Improving a minibinder against a DUF1841 family protein

The target is a DUF1841 family protein from Caldithrix abyssi.

Target sequence: MEYNPLVAPHPEEWLELDEMERNTLVREYHERAGVKLPDQTMHATFHVIVENQLAEGLPDVVEALERLQNEGLDRHEAIHAIGSVLLEHIWKTVHAPDEFTETESYLKALRKLTKKSWLKKMKK

Starting binder sequence: MSRRLRRFLREMSRDPFSLGALYRVIARVSGGRPREFLRRFLREVFGDEDEPRPPDEAIADFFGLNQ

The two are predicted to dock like this:
Amino acid sequence: MEYNPLVAPHPEEWLELDEMERNTLVREYHERAGVKLPDQTMHATFHVIVENQLAEGLPDVVEALERLQNEGLDRHEAIHAIGSVLLEHIWKTVHAPDEFTETESYLKALRKLTKKSWLKKMKK
Amino acid sequence: MSRRLRRFLREMSRDPFSLGALYRVIARVSGGRPREFLRRFLREVFGDEDEPRPPDEAIADFFGLNQ
């Protein structure tokens, strides 16, 4: 199979792949698209994580993707927006002083994620 | 940071529904060294502890709209 972030992979087909195969497919997409990334393996890893959550049907992730696309993001942009929430969650977990950060905090952030809120963060 | 990262990875590995896939992917792509992989990655994206980048700016650069 070939990965294209604009087209959802068939869930069964995606989930049968090894995690390294999934990462390779995403990196091959970035290579075909001519995208230069500071850490191609980790950027691909965030694509894989979000695609895994979508293929498994995690409700908050599926709903966030649908909402973002309804607001005008394409599927690739929506995956980046969701990935940005995950990356921020990791940062907060590692750097926040003694603050309890759990999986529910990631899901709560996804429920609040909109095109407007994401674009506002991206503009600084 | 090392202690918090180890705790984060341990908590993820015990969550089969939400972030469990994250642990499996990171462990797989890091050759079984997810803590070292994430530490290097976080330093590269967010900068050294003595000169950290603002996190919103670092995340925006990582996921840039034209990438």
């Amino acid at each position: 199979m070939e990965y294209n972030p604009l087209v959802a992979p068939h869930p069964e087909e995606w989930l049968e792949l090894d995690e390294m195969e999934r990462n390779t497919l995403v990196r091959e997409y970035h290579e075909r698209a001519g995208v230069k990334l500071p850490d191609q393996t980790m950027h691909a890893t965030f694509h894989v994580i979000v695609e895994n959550q979508l293929a498994e049907g995690l409700p908050d992730v599926v709903e966030a993707l649908e909402r973002l696309q309804n607001e005008g993001l394409d599927r690739h942009e929506a995956i980046h927006a969701i990935g940005s929430v995950l990356l921020e969650h990791i940062w907060k977990t590692v750097h926040a002083p003694d603050e309890f950060t759990e999986t529910e905090s990631y899901l709560k952030a996804l429920r609040k994620l909109t095109k407007k809120s994401w674009l506002k963060k991206m503009k600084k | 940071m090392s202690r918090r990262l180890r705790r984060f990875l341990r908590e993820m590995s015990r969550d089969p529904f939400s972030l469990g896939a994250l642990y499996r992917v990171i462990a797989r792509v890091s050759g079984g060294r997810p803590r070292e992989f994430l530490r290097r990655f976080l330093r590269e994206v967010f900068g050294d502890e003595d000169e950290p980048r603002p996190p919103d700016e670092a995340i925006a650069d990582f996921f840039g709209l034209n990438q």

All structures and binding outcomes here are computed predictions, not measurements.

Trial 1 applies L19I+L42I to the starting binder, which is the first incumbent, or best design so far. L19, in binder helix 2, rests against target Y106, and L42, in helix 3, against target I90 and V94. Compared with the incumbent, the variant shows a predicted loss of affinity and is dropped. I19 only grazes target L86, while I42 keeps target V94 but loses I90. Isoleucine branches closer to the backbone than leucine and may not reach as well, though either mutation could be responsible.

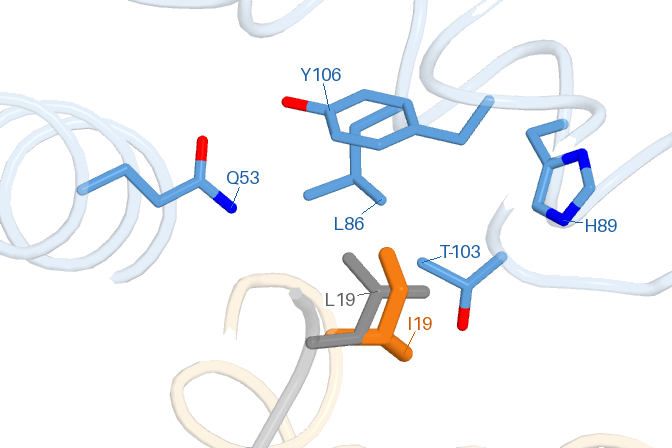
L19I near target L86, H89 and Y106, with the old side chain gray, the new one orange and target residues blue. Here and below, any dashes link polar atoms that lie close in one sampled model; the text goes by what most predictions agree on, which may be fewer bonds.

Trial 2 is L19V+R24L, changing the same partner of target Y106 along with a helix 2 arginine that just brushes target E56. With this pair, the predicted verdict is impaired binding, so the incumbent stays. V19 hardly reaches target H89, L24 has no lasting partner, and the binder shifts, taking its R28 and V29 off target M20. Both replacements of L19 lose target Y106, which suggests that leucine's shape matters, although neither is tested alone.

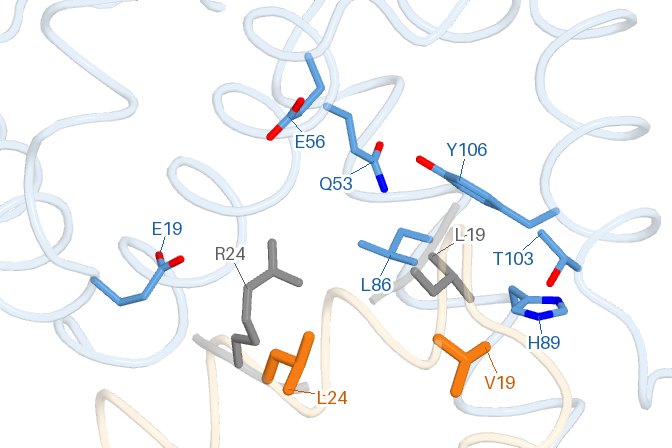
L19V+R24L with target E56, H89 and Y106.

Trial 3 is V25Q+R39E. V25, in helix 2, sits among target E19, T45, V48 and I49, whereas R39, in helix 3, makes no consistent contact. Predicted binding stays about the same, and the mutations are not kept. Q25 loses target I49 but hydrogen bonds to the side chain and backbone of target E19, and binder S18 gains a hydrogen bond to target Q53. The polar gains may offset the lost hydrophobic packing.

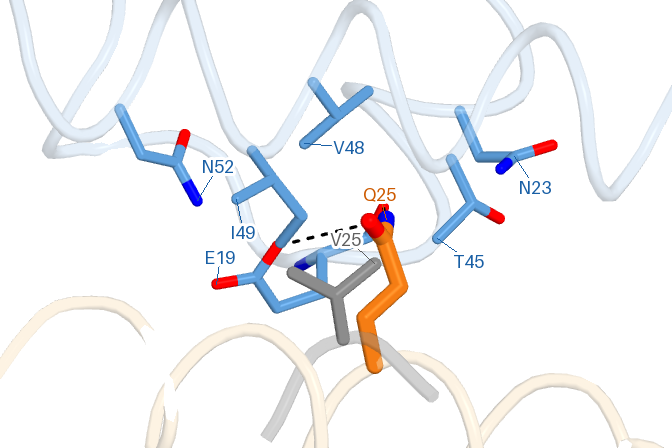
V25Q with target E19, T45, V48 and I49.

Trial 4 makes V25K alone, replacing the valine in that same patch. Relative to the incumbent, this binder shows a large loss of predicted affinity and is discarded. K25 retains only target T45, and farther away binder F63 loses its backbone hydrogen bond to target H80. Lysine forms no salt bridge with target E19, so it probably brings an uncompensated charge to a partly hydrophobic surface.

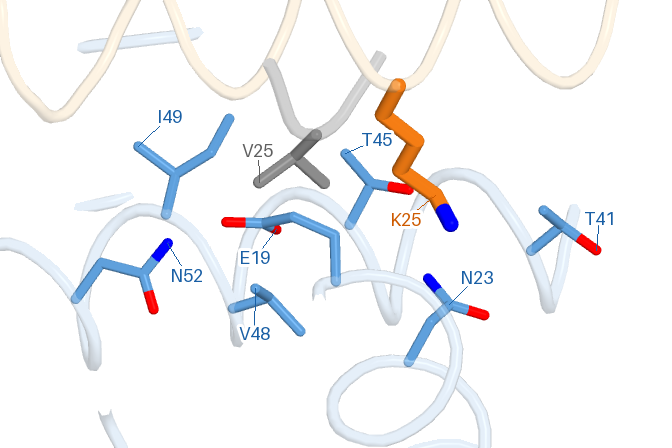
V25K with target E19, T45, V48 and I49.

Trial 5 is P55L, at the start of helix 4, where proline lies against target W91. If it is introduced, binding is expected to weaken, so proline stays. L55 touches target E88 as well as W91, but binder F63 loses its contact with target F46 and its hydrogen bond to target H80. Proline's rigid ring suits the start of a helix and may help position the residues that follow.

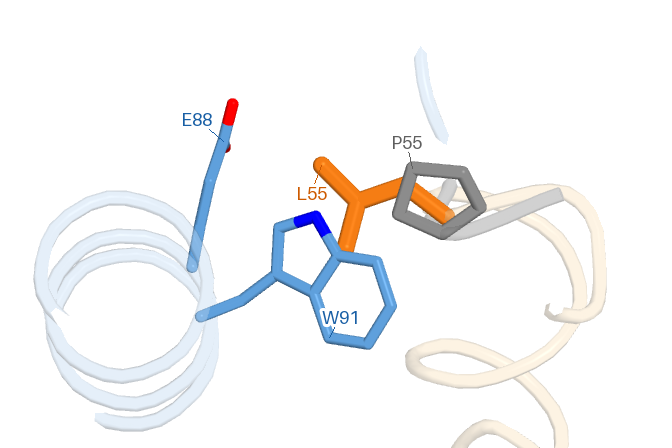
P55L with target E88 and W91.

Trial 6 is E44R+P55M. E44, in helix 3, lies near the similarly negative target D39, and P55 is again the proline on target W91. Modelled binding persists essentially unchanged, and the incumbent remains. R44 forms a salt bridge with target D39 and M55 meets target E88 and W91, but helix 2 loses contacts with target E19, N23 and I49. A helpful charge reversal might be cancelling a cost of removing proline, but the pair cannot establish that.

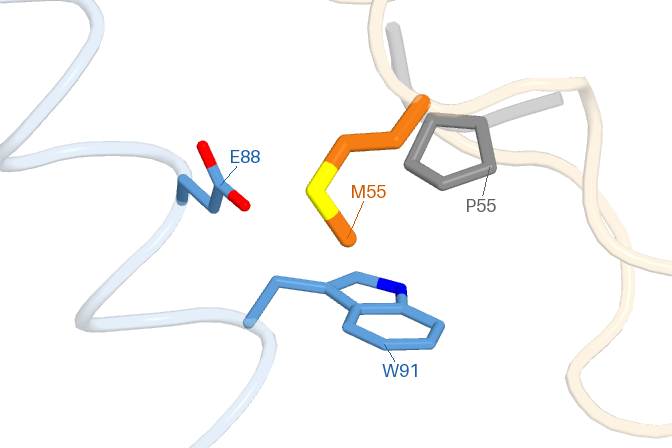
P55M with target E88 and W91.

Trial 7, V25A, shortens the valine that touches target E19, T45, V48 and I49. Against the incumbent, the variant has lower computed affinity and is set aside. A25 makes no stable contact, and nearby binder R28 and V29 lose target M20 and N23, respectively. A lone methyl group appears too small to span the gap.

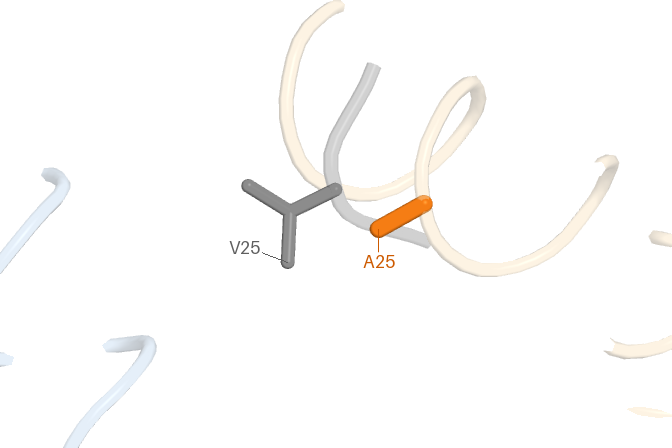
V25A, with the old binder laid onto the new pose and no target residue near enough to draw.

Trial 8 is A21N, at a helix 2 alanine with no regular partner on the target. The predicted verdict is improvement, and A21N joins the incumbent. N21 now lies against target N52. The longer, polar side chain probably suits this polar neighbor, extending the interface without giving up an existing contact.

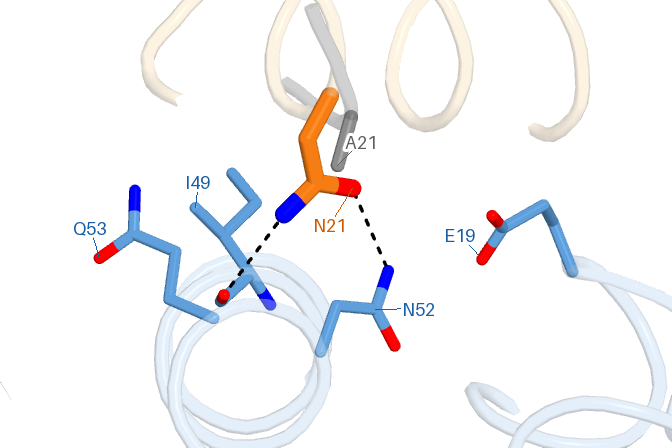
A21N with target E19, I49, N52 and Q53.

Trial 9 is R28V+E57D+F63L. R28, in helix 2, forms a salt bridge with target D18 and leans on E19 and M20. In helix 4, E57 skims target K124, and F63 nestles among target F46, H80, G83, S84 and L87. Predicted binding deteriorates sharply, and none of the mutations is kept. V28 preserves the packing but not the salt bridge, D57 has no partner, and L63 holds only target H80. Losing the broad aromatic ring and losing the charge pair are both plausible causes.

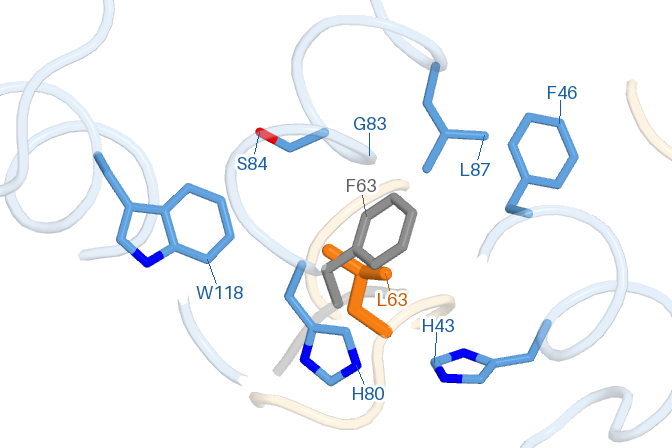
F63L with target F46, H80, G83, S84 and L87.

Trial 10, V25I, adds a carbon to the valine facing target E19, T45, V48 and I49. Compared with the incumbent, the binder shows a predicted drop in affinity, so valine remains. I25 keeps the other partners but loses target I49. The extra bulk may not settle well in these surroundings, even though the chemistry is similar.

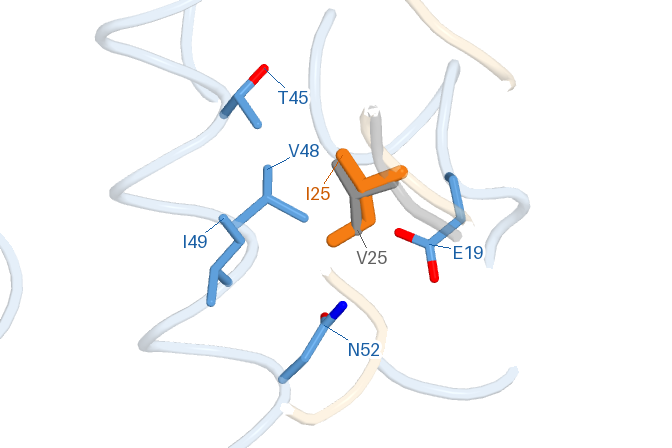
V25I with target E19, T45, V48 and I49.

Trial 11 is M1L+R4W+P55M. The binder's terminal M1 touches target V94, R4 in helix 1 touches target V94 and P97, and P55 rests on target W91. With these mutations, binding is expected to suffer, and the incumbent stands. L1 disengages, W4 keeps only target V94, and M55 again reaches target E88 and W91. Binder L19 and V25 also lose target Y106 and E19, respectively. Thinner packing is a possible explanation, but no single mutation can be blamed.

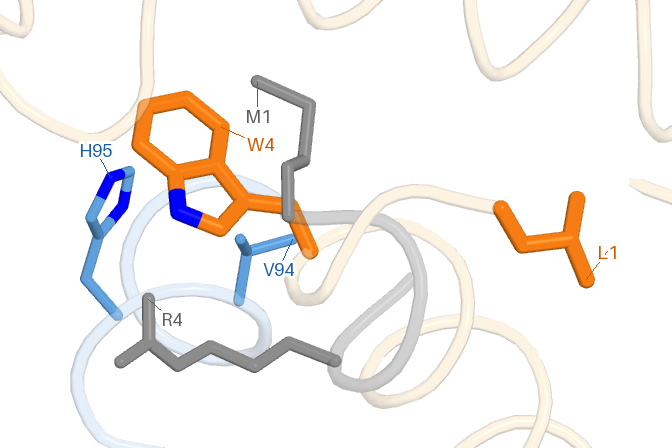
M1L+R4W with target V94 and H95, the old binder laid onto the new pose.

Trial 12 is L22K, at a helix 2 leucine surrounded by target I49, L86 and I90. Computed binding deteriorates greatly, and the mutation is rejected. The variant cannot be placed reliably on the target, so its contacts are unknown. Lysine would have to shed water to enter this hydrophobic site, with no opposite charge among those partners, which is the likely cost.

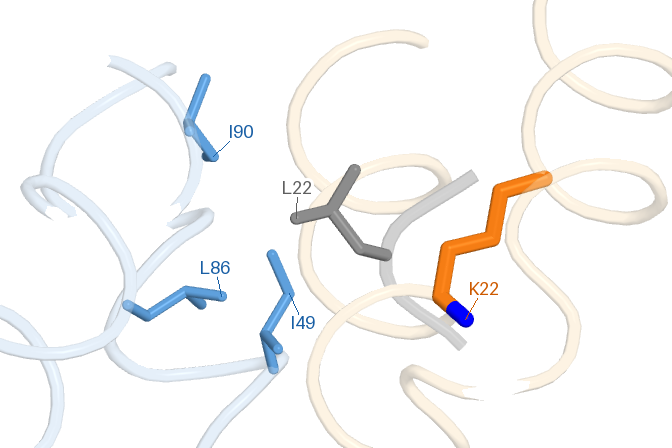
L22K with target I49, L86 and I90, the variant laid onto the earlier design's pose.

Trial 13 is R28F+F46M+F62V. Binder R28 pairs with target D18, binder F46 in helix 3 covers target L87 and W91, and binder F62 in helix 4 meets target M42, H43, F46 and L87. The variant's predicted affinity falls far below the incumbent's, and it is dropped. No trustworthy binding arrangement emerges. The earlier contacts suggest that removing the salt bridge while shrinking both aromatic residues takes away too much, though their shares are unknown.

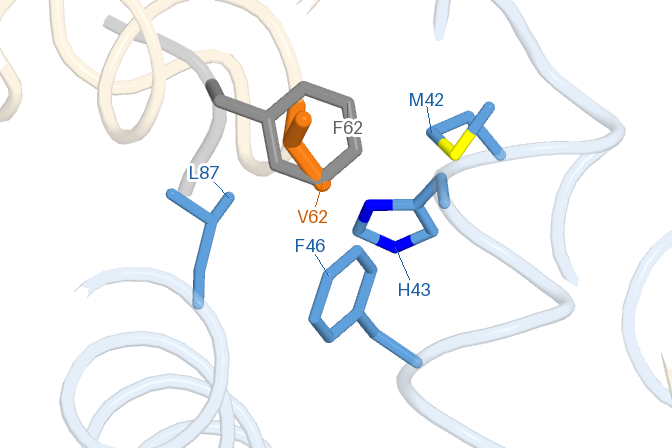
F62V with target M42, H43, F46 and L87.

Trial 14 is D15H+V45P+I59Y. D15, in a binder loop, hydrogen bonds to target T103. V45, in helix 3, has no persistent target contact, and I59, in helix 4, fits against target S84, L87 and E88. The predicted verdict is severe impairment, leaving the incumbent in place. The modelled complex is too uncertain for contacts to explain this. Proline could disrupt helix 3, tyrosine could crowd its site, and histidine could forfeit the hydrogen bond.

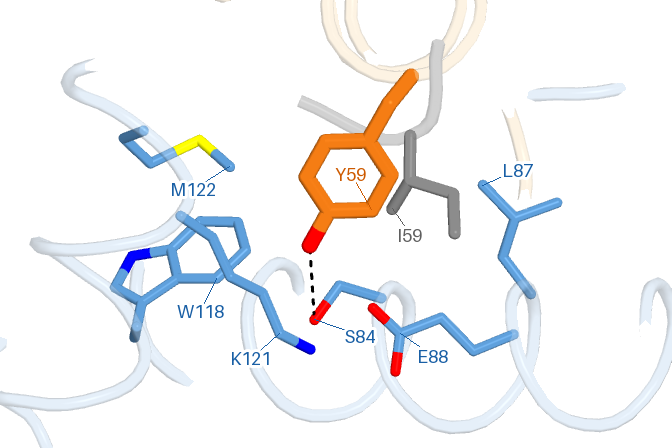
I59Y with target S84, L87 and E88.

Trial 15 is V25I+I26V, exchanging neighbors in helix 2. V25 contacts target E19, T45, V48 and I49, while I26 only grazes target T45. Predicted binding improves greatly, and both mutations join A21N in the incumbent. The binder shifts, setting I25 against target E19, T45 and I49 and V26 against target M42. Helix 1 also trades contacts, with binder R4 gaining a hydrogen bond to target H95. Since V25I alone is unfavorable on the same background, I26V makes the difference, perhaps by leaving room for the helix to reseat. Whether I26V would help on its own is untested.

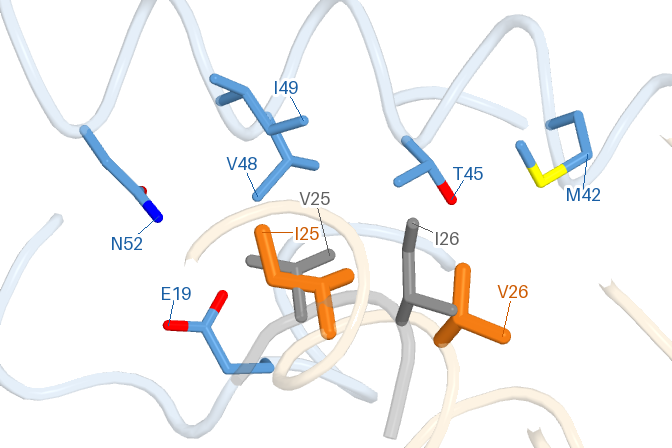
V25I+I26V with target E19, M42, T45 and I49.

Trial 16 is S18V+P34A+P54D. S18, in helix 2, hydrogen bonds to target H89 and touches Y106. P34, in helix 3, has no regular target partner, and P54, in a loop, brushes target W91. Compared with the incumbent, this binder shows a predicted gain in affinity, and all three mutations are kept. V18 gives up the hydrogen bond and sits against target L86 and Y106, while A34 and D54 make no lasting contact. Binder F8 and F17 pick up target T93 and T103, respectively, and R4 loses target H95. Hydrophobic packing by V18 is a reasonable explanation, but the proline replacements could also contribute through the backbone.

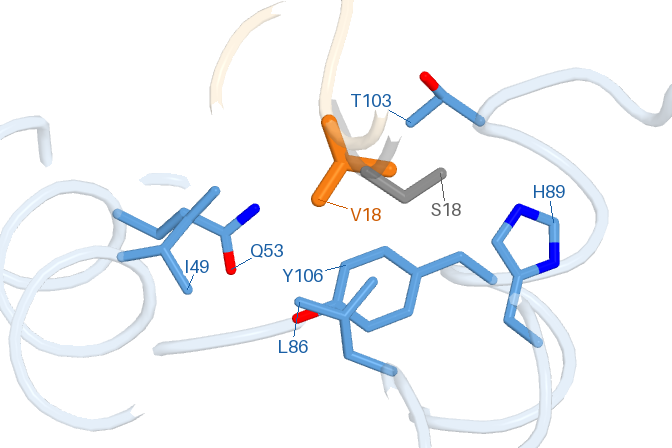
S18V with target L86, H89 and Y106.

The best design overall carries S18V+A21N+V25I+I26V+P34A+P54D. It is predicted to bind far better than the starting binder, and its interface is modelled with confidence.

Final binder sequence: MSRRLRRFLREMSRDPFVLGNLYRIVARVSGGRAREFLRRFLREVFGDEDEPRDPDEAIADFFGLNQ

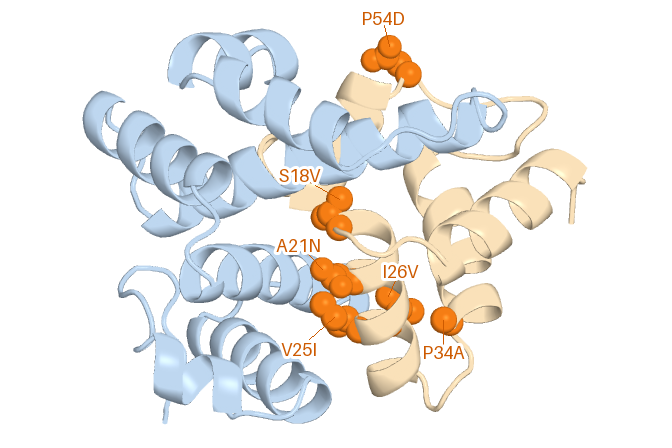
The whole final complex, with the target pale blue, the binder pale orange and side chains that differ from the start as orange spheres.

For this target, the predictions favor a broad hydrophobic face with some polar contacts. On binder helix 2, that means leucine at 22 against target I49, probably leucine at 19, and asparagine at 21. Positions 25 and 26 are best chosen together, with isoleucine then valine reaching target I49 and M42. Valine at 18, facing target L86 and Y106, is favored in company with A34 and D54, and arginine at 28 supplies the salt bridge to target D18. On helices 3 and 4, the best model keeps binder F41, F46, I59, F62 and F63 around target L87, and binder P55 on target W91. Helix 1 adds R4 and F8 near target V94.

The predictions argue most clearly against lysine at binder position 22 or 25, and also against alanine at 25, V25I without I26V, and leucine at 55. Shrinking the interface phenylalanines, replacing R28, enlarging I59 and putting proline at 45 also look risky, although that evidence comes only from combined mutations.